# Substitutions in a minibinder against a glyoxalase-like domain-containing protein

Target, a glyoxalase-like domain-containing protein: MTCFVSHTSVDCRNAYELSEFWRELLAYEMDVDDPNEPGHEECAIHDPQSGHVILFLEVPDAKAVKNRIHFDLRPRDGVTRDEEVQRVLTLGATQVEDCRGIHGTGTGWVVLADPEGNEFCILRSPHEVEAGGAEQADAGQGA

Starting minibinder, 74 residues: QRPLTPREMAMLKMRFMAAVRSLVAGRDEDQARADLRSVRAEPRSFNAGKLYARLRPFAERVSPEALAIYDEYQ

Here is the predicted structure of the unmutated complex.
């Protein structure tokens, strides 16, 4: 018998605000039976497709070091990597490192941070990978 | 009577909401009743009370049984 991943927990300073950033980025939803509100010390969002849950849990500690686990994200439904990077920046992310093209034209990823400094990567869309080849170039090494 | 941490609140919330929904769905009902008794037995603190007051209107609408089990030891 083994374990399974029940949910992802993110420790944070402001659970509502950080959950809103990720809700919009991922197109996740809040629980309509207990909606997240400003001042809630715990907030949850979920993917209506997969059921994946992210919990945002307020802690007194600030982030001090680089994330040891991060999300690697791909755009959906005909959105390019570069379009998604721009959308995510408008949602309040900051760019940490631009790793596009380091393994050839059109390849690579961008490392960003959420509003609390948690690093994540935006990779090429599945369509861009098929058109451009070289899947190893998207390993998400930049986080 | 220390306040619950946000993690403790989230875990109590998840157990409560899952149990209520299982009763509504007719799934794993014995486990759901046991979970409701377990949640009820947790130490009471100011923010646990606020949490359940926040969740109570949902339970009242969908599962009077869940609420009766939760209130049994009031």
């Amino acid at each position: 018998m083994t374990c399974f991943v029940s949910h992802t927990s993110v420790d944070c300073r402001n659970a509502y605000e950080l959950s809103e950033f990720w809700r919009e980025l991922l197109a996740y939803e809040m629980d309509v039976d207990d909606p997240n509100e400003p001042g809630h010390e715990e907030c949850a969002i979920h993917d209506p497709q997969s059921g994946h849950v992210i919990l945002f849990l307020e802690v007194p500690d600030a982030k001090a070091v680089k994330n040891r686990i991060h999300f690697d994200l791909r755009p959906r439904d005909g959105v390019t990597r570069d379009e998604e990077v721009q959308r995510v920046l408008t949602l309040g992310a900051t760019q940490v490192e631009d790793c596009r093209g380091i393994h050839g034209t059109g390849t690579g990823w961008v490392v960003l941070a959420d509003p609390e400094g948690n690093e994540f990567c935006i990779l090429r869309s599945p369509h861009e990978v098929e058109a451009g080849g070289a899947e190893q170039a998207d390993a998400g090494q930049g986080a | 009577q220390r306040p619950l941490t946000p993690r403790e609140m989230a875990m109590l919330k998840m157990r409560f909401m899952a149990a209520v929904r299982s009763l509504v769905a007719g799934r794993d009902e014995d486990q759901a009743r046991a979970d409701l008794r377990s949640v009820r037995a947790e130490p009471r603190s100011f923010n646990a009370g606020k949490l359940y007051a926040r969740l109570r209107p949902f339970a009242e609408r969908v599962s009077p049984e869940a609420l009766a089990i939760y209130d049994e030891y009031q």

The target site is largely acidic. Loops supply D31, D33, D34 and E41, along with H7, V32, P35 and H40, while strands supply S9, D11, E42, E58 and the hydrophobic L55 and L57. The binder meets this surface with helices 1 and 3, forming salt bridges through K13, R21 and R54. Below, residues are the binder's unless marked as the target's.

All structures and outcomes here are computed predictions, untested by experiment.

## P to Y at position 6, R to S at position 21, F to R at position 58

Would this variant be a stronger or a weaker candidate than the starting design?

Result: Much weaker, the prediction suggests. Originally, P6 rests against target E41, L57 and E58, R21 pairs with target D31 and D33, and F58 leans on target D33. The variant has no reliable placement. Serine cannot form R21's salt bridges, a plausible cost, though any of the substitutions may contribute.

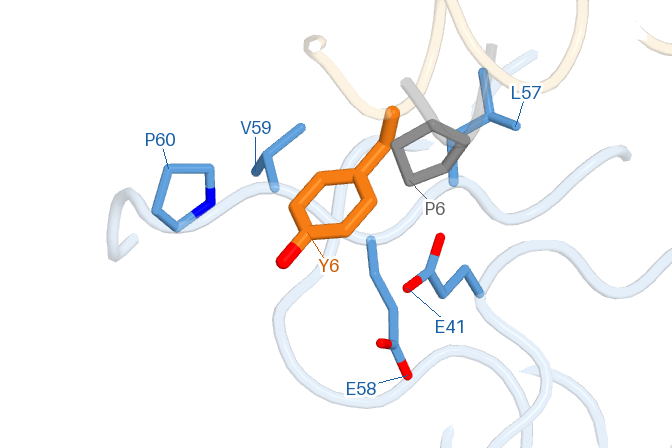
P to Y at position 6, old side chain gray and new orange, with target E41, L57, E58, V59 and P60 in blue. Throughout, dashed lines are the polar contacts of just the one model drawn; the text follows the consensus of the predictions, so the two can differ.

## P to T at position 6, E to R at position 42

Any binding penalty from this pair?

Result: Yes, a predicted penalty. T6 gains a hydrogen bond to the backbone of target E58 but gives up proline's contact with target L57, and M14 leaves target H7. Binder position 42, in helix 2, makes no lasting contact either way. Lost packing may outweigh the new bond.

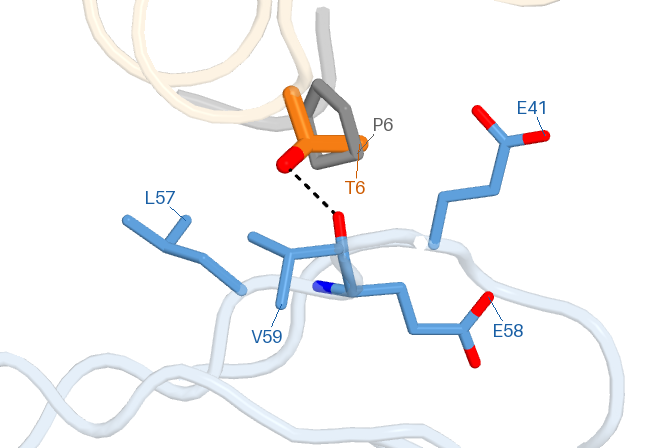
P to T at position 6, near target E41, L57 and E58.

## R to V at position 54

What happens to affinity when valine replaces R54?

Result: Predicted affinity falls sharply. From helix 3, R54 forms salt bridges with target D34 and E42 and lies against target H40. With valine, no dependable binding arrangement emerges. Arginine's reach and positive charge probably let it tie these acids together, and valine has neither.

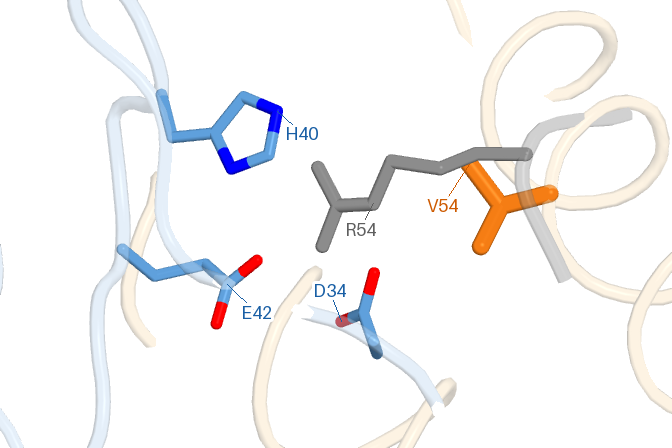
R to V at position 54, overlaid on the earlier pose, with target D34, H40 and E42.

## A to T at position 10

Does threonine in place of A10 damage binding?

Result: It does; modelled binding suffers. A10 sits against target E42. T10 hydrogen-bonds to that acid and touches target L55, while M9 settles against target E41. These added contacts do not explain the decline, though a branched side chain may suit this helical position less well.

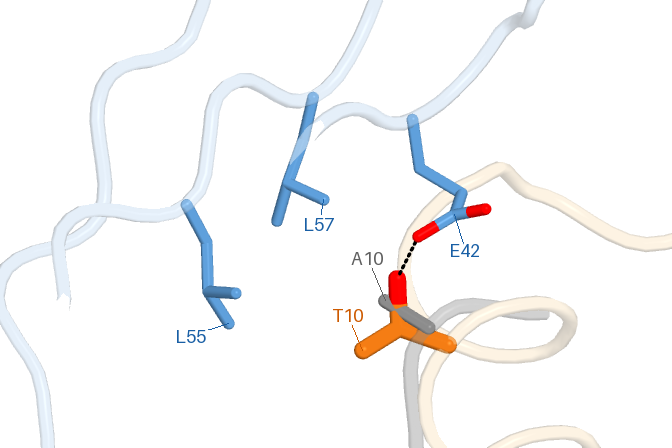
A to T at position 10, with target E42, L55 and L57.

## M to F at position 9, G to S at position 49, Y to R at position 52

Do these substitutions weaken or strengthen the binder's grip?

Result: They greatly strengthen the predicted grip, and this variant becomes the running best. M9 only grazes target E41 and E42, whereas F9 lies against the latter. Positions 49 and 52 have no stable target contact before or after, but nearby K50 gains a salt bridge to target E41.

K13 and M17 now press on target D34, while M14, M17 and L55 lose their respective contacts with target H7, D33 and D34. Ring packing, a firmer helix 3 without glycine, and added positive charge could all help.

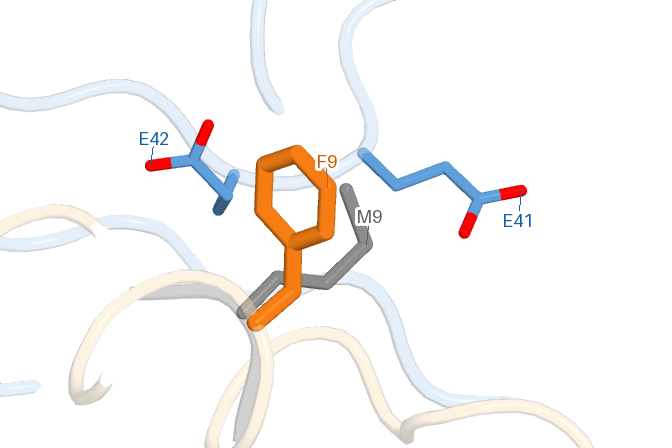
M to F at position 9, beside target E41 and E42.

## A to M at position 10, V to P at position 62

Does this variant bind more tightly or more loosely than the running best?

Result: Far more loosely, by prediction. In the running best, A10 nestles against target E42 and L55, and V62 touches target D33. The variant cannot be placed with confidence. Methionine may crowd a tight space, and proline may disrupt helix 3.

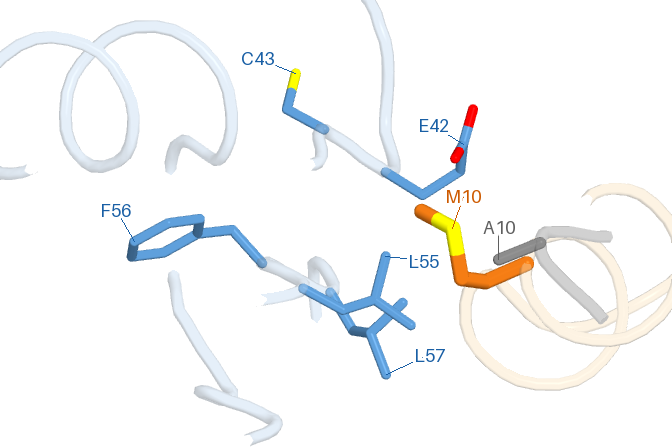
A to M at position 10, overlaid on the earlier pose, near target E42, L55 and L57.

## P to L at position 6, R to I at position 7, K to M at position 50

Would these substitutions make a stronger or a weaker candidate?

Result: A much weaker one, as modelled. L6 adds contact with target L57, I7 retains it, and M11 reaches target H7. However, M50 only brushes target E41, losing lysine's salt bridge, and A10 leaves target L55. Removing two positive charges may be costly against so acidic a surface.

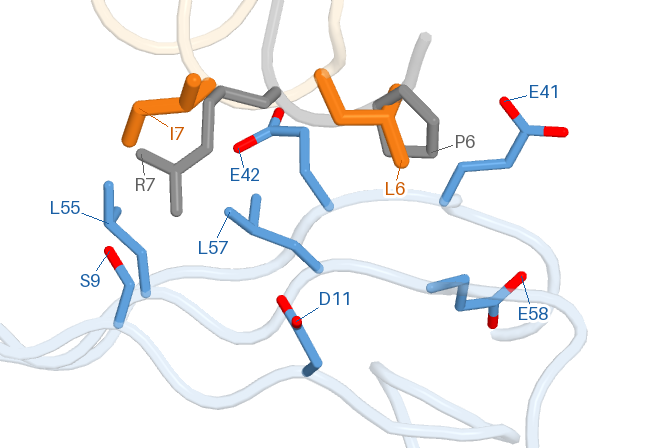
P to L at position 6 and R to I at position 7, near target D11, E41, L57 and E58.

## P to I at position 6, K to I at position 13

Any binding penalty from these two isoleucines?

Result: Yes, a large computed penalty. Beforehand, P6 touches target E41 and E58, and K13 bridges target D34 and E42. Afterwards, the binder's placement is uncertain. Isoleucine cannot pair with acids, making the loss of K13 the likelier cause.

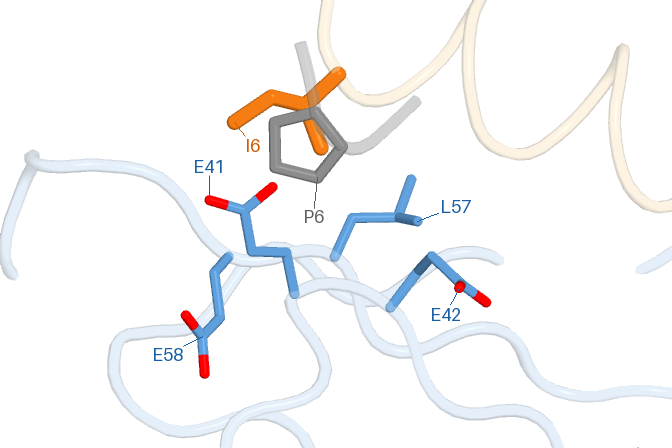
P to I at position 6, with target E41, E42, L57 and E58.

## M to F at position 14, R to Y at position 61

What happens to affinity when these aromatic residues are introduced?

Result: Expected affinity drops steeply. M14 only skims target L55, but R61 hydrogen-bonds to the backbone of target D33 and lies against target D33 and P35. The variant yields no convincing complex. Losing arginine's hold on the loop may be responsible, as may added bulk at position 14.

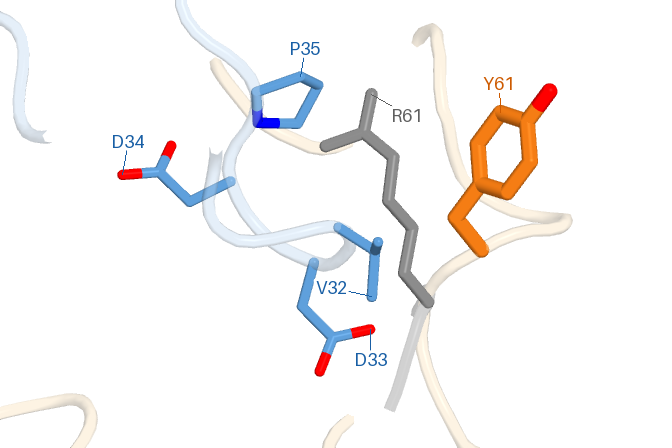
R to Y at position 61, overlaid on the earlier pose, with target V32, D33, D34 and P35.

## P to I at position 6

Does this substitution, on its own, damage binding?

Result: It doesn't; predicted binding is about the same, and the running best keeps proline. I6 stays against target E41 and trades target E58 for E42 and L57, while M11 meets target H7. This tolerance points to the loss of K13 as the problem in the double-isoleucine variant.

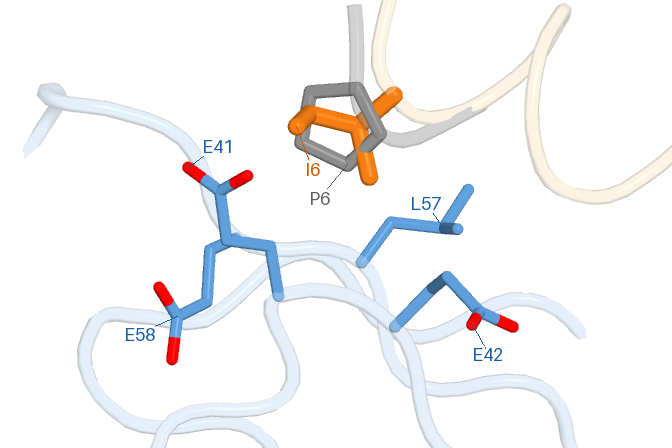
P to I at position 6, beside target E41, E42, L57 and E58.

## M to F at position 11, M to R at position 17

Does this pair weaken or strengthen the grip?

Result: It greatly weakens the modelled grip. R17 keeps methionine's packing against target D34 and adds salt bridges to target D31 and D34. F11 loses M11's faint contact with target H7 and L55. The bridges look favorable, so suspicion falls on position 11, although the effects are not separated.

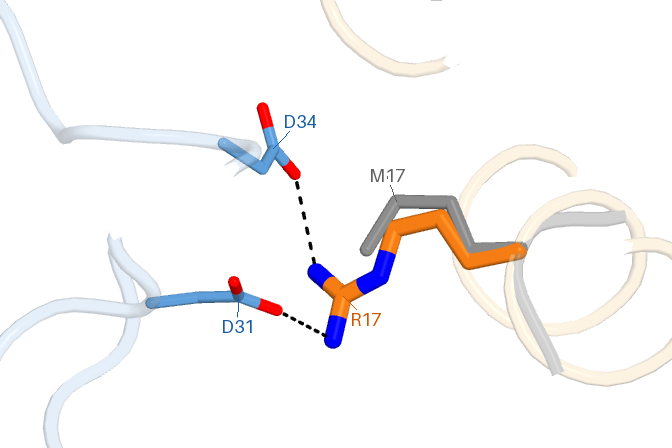
M to R at position 17, with target D31 and D34.

## R to K at position 7, F to M at position 9, M to K at position 11

Would this variant be a stronger or a weaker candidate?

Result: Far weaker, according to the prediction. In the running best, R7 lies along target L57, F9 meets target E42, and M11 grazes target H7 and L55. The variant finds no trustworthy fit. Removing the ring or putting a charge near the target's leucines could each hurt.

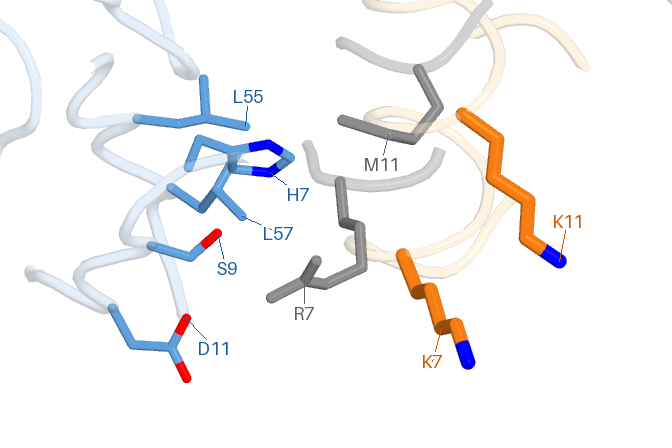
R to K at position 7 and M to K at position 11, overlaid on the earlier pose, near target H7, D11, L55 and L57.

## F to L at position 58, V to M at position 62

Any binding penalty from these helix 3 substitutions?

Result: Yes, a penalty is expected. F58 and V62 both touch target D33. M62 stays there, but L58 shifts to target D34, and R54 loses its salt bridge to that acid. Even hydrophobic swaps, it appears, can disturb a neighboring charge pair.

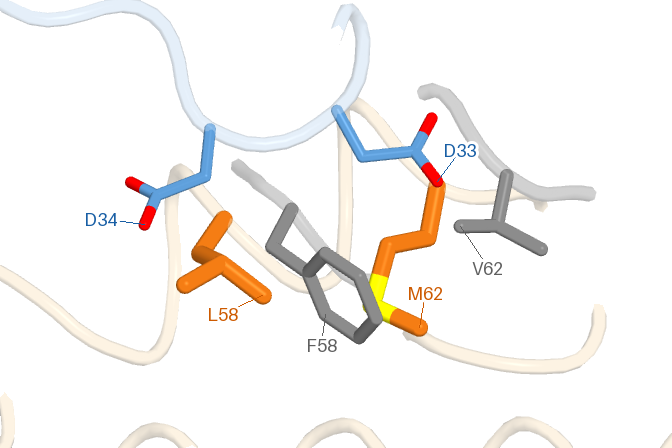
F to L at position 58 and V to M at position 62, with target D33 and D34.

## P to V at position 6, R to K at position 7, K to E at position 13

What happens to affinity with these helix 1 substitutions?

Result: Computed affinity falls heavily. No reliable pose remains to show whether positions 6 and 7 still reach target E41, E58 and L57. Glutamate puts negative charge where K13 pairs with target D34 and E42, so repulsion is a likely contributor.

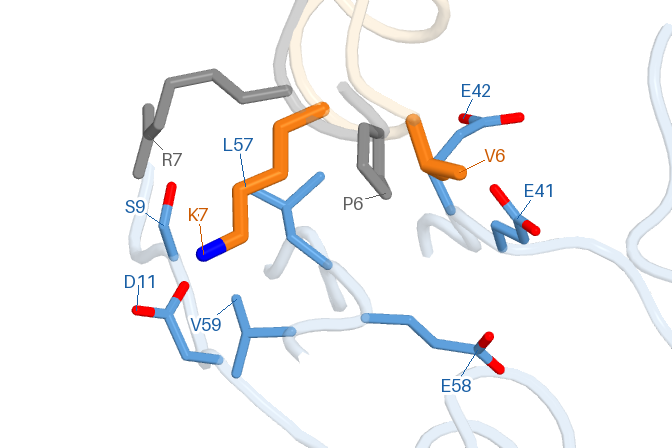
P to V at position 6 and R to K at position 7, overlaid on the earlier pose, near target E41, L57 and E58.

## M to L at position 11

Does leucine in place of M11 damage binding?

Result: It does; predicted binding suffers badly. L11 loses methionine's light touch on target H7 and L55, although R7 gains a salt bridge to target D11. The contacts hardly explain so large an effect. Methionine's flexible, unbranched chain may matter, since the variants carrying phenylalanine or lysine here also fare poorly.

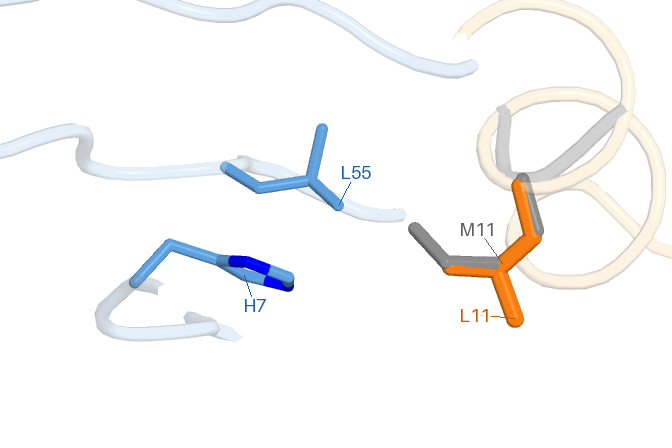
M to L at position 11, with target H7 and L55.

## P to M at position 43, Q to M at position 74

Do these two methionines weaken or strengthen the grip?

Result: They strengthen the computed grip, and both join the running best. Neither position 43 in helix 2 nor position 74 at the chain's end holds the target, before or after, and K50 loses its salt bridge to target E41. Contacts leave the gain unexplained; an effect on the binder's own fold is possible.

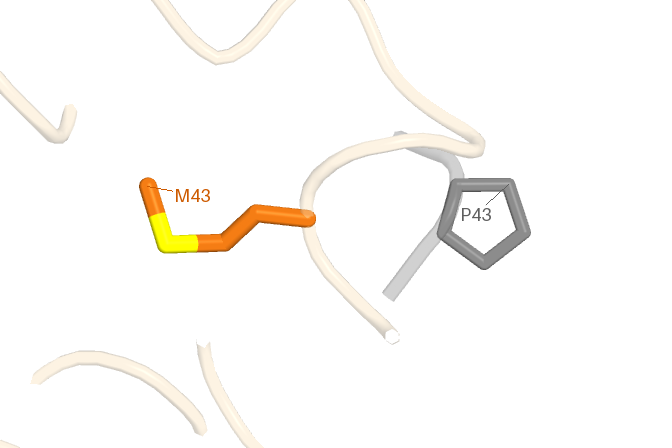
P to M at position 43, the old binder overlaid on the new pose, with no target residue close enough to draw.

## M to K at position 17

Does the K17 variant bind more tightly or more loosely than the running best?

Result: More tightly, by prediction, and lysine is carried forward. K17 preserves methionine's packing against target D34 and adds salt bridges to target D31 and D34. A long chain with a positive tip seems well suited to this loop. Arginine makes the same contacts, suggesting that F11 is what burdens the earlier R17 variant.

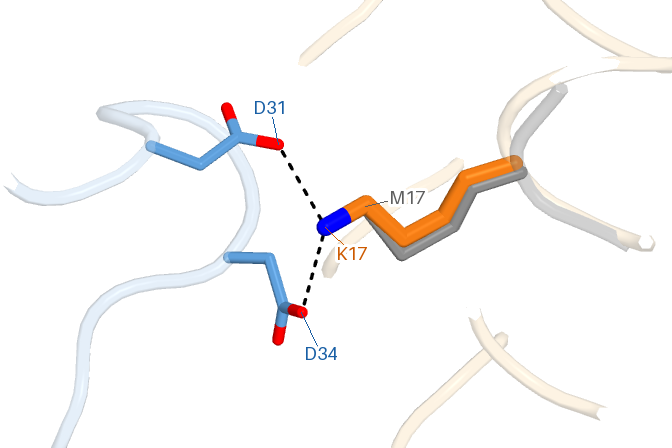
M to K at position 17, with target D31 and D34.

## R to Y at position 7, F to W at position 9

Would this pair make a stronger or a weaker candidate?

Result: Weaker, as modelled. Y7 stays against target L57 but loses the salt bridge that R7 now makes with target D11. W9 keeps the packing against target E42 and adds a hydrogen bond to it. M14 gains contact with target L55 as A10 loses it, and P6 leaves target E58. Lost charge and larger rings may together unsettle helix 1.

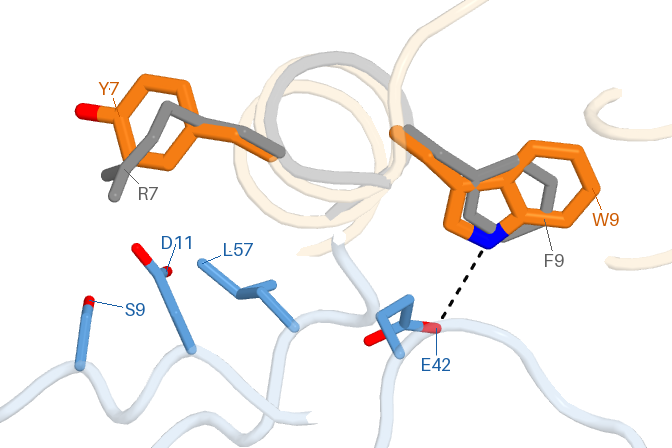
R to Y at position 7 and F to W at position 9, with target S9, D11, E42 and L57.

## The final design

The overall best is the K17 variant: QRPLTPREFAMLKMRFKAAVRSLVAGRDEDQARADLRSVRAEMRSFNASKLRARLRPFAERVSPEALAIYDEYM

It carries F9, K17, M43, S49, R52 and M74, and is predicted to bind far better than the starting design, with a confidently modelled interface.

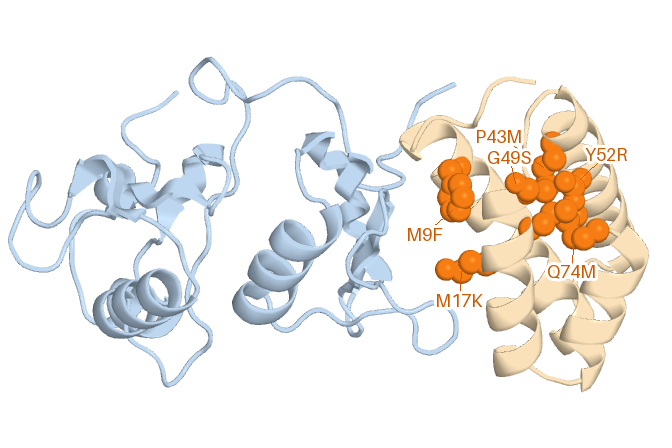
The final complex, target pale blue and binder pale orange, with side chains that differ from the start as orange spheres.

## What does this target want from a binder?

The predictions favor long, positive side chains facing the target's acids. K13 and R54 pair with target D34 and E42, K17 with target D31 and D34, R21 with target D31 and D33, and R7 with target D11. R61 holds the backbone of target D33.

Around these charges, they favor close packing: phenylalanine at position 9 and a small alanine at position 10 against target E42, methionine at position 11 against target H7, and hydrophobic F58 and V62 against target D33. Position 6 accepts proline or isoleucine. M43, S49, R52 and M74 are worth keeping, though their individual contributions are unknown.

The predictions argue against removing or reversing the central positive charges, enlarging A10, or replacing M11. An extra hydrogen bond is no guarantee of progress, since the variants gaining one at position 6, 9 or 10 all lose predicted affinity.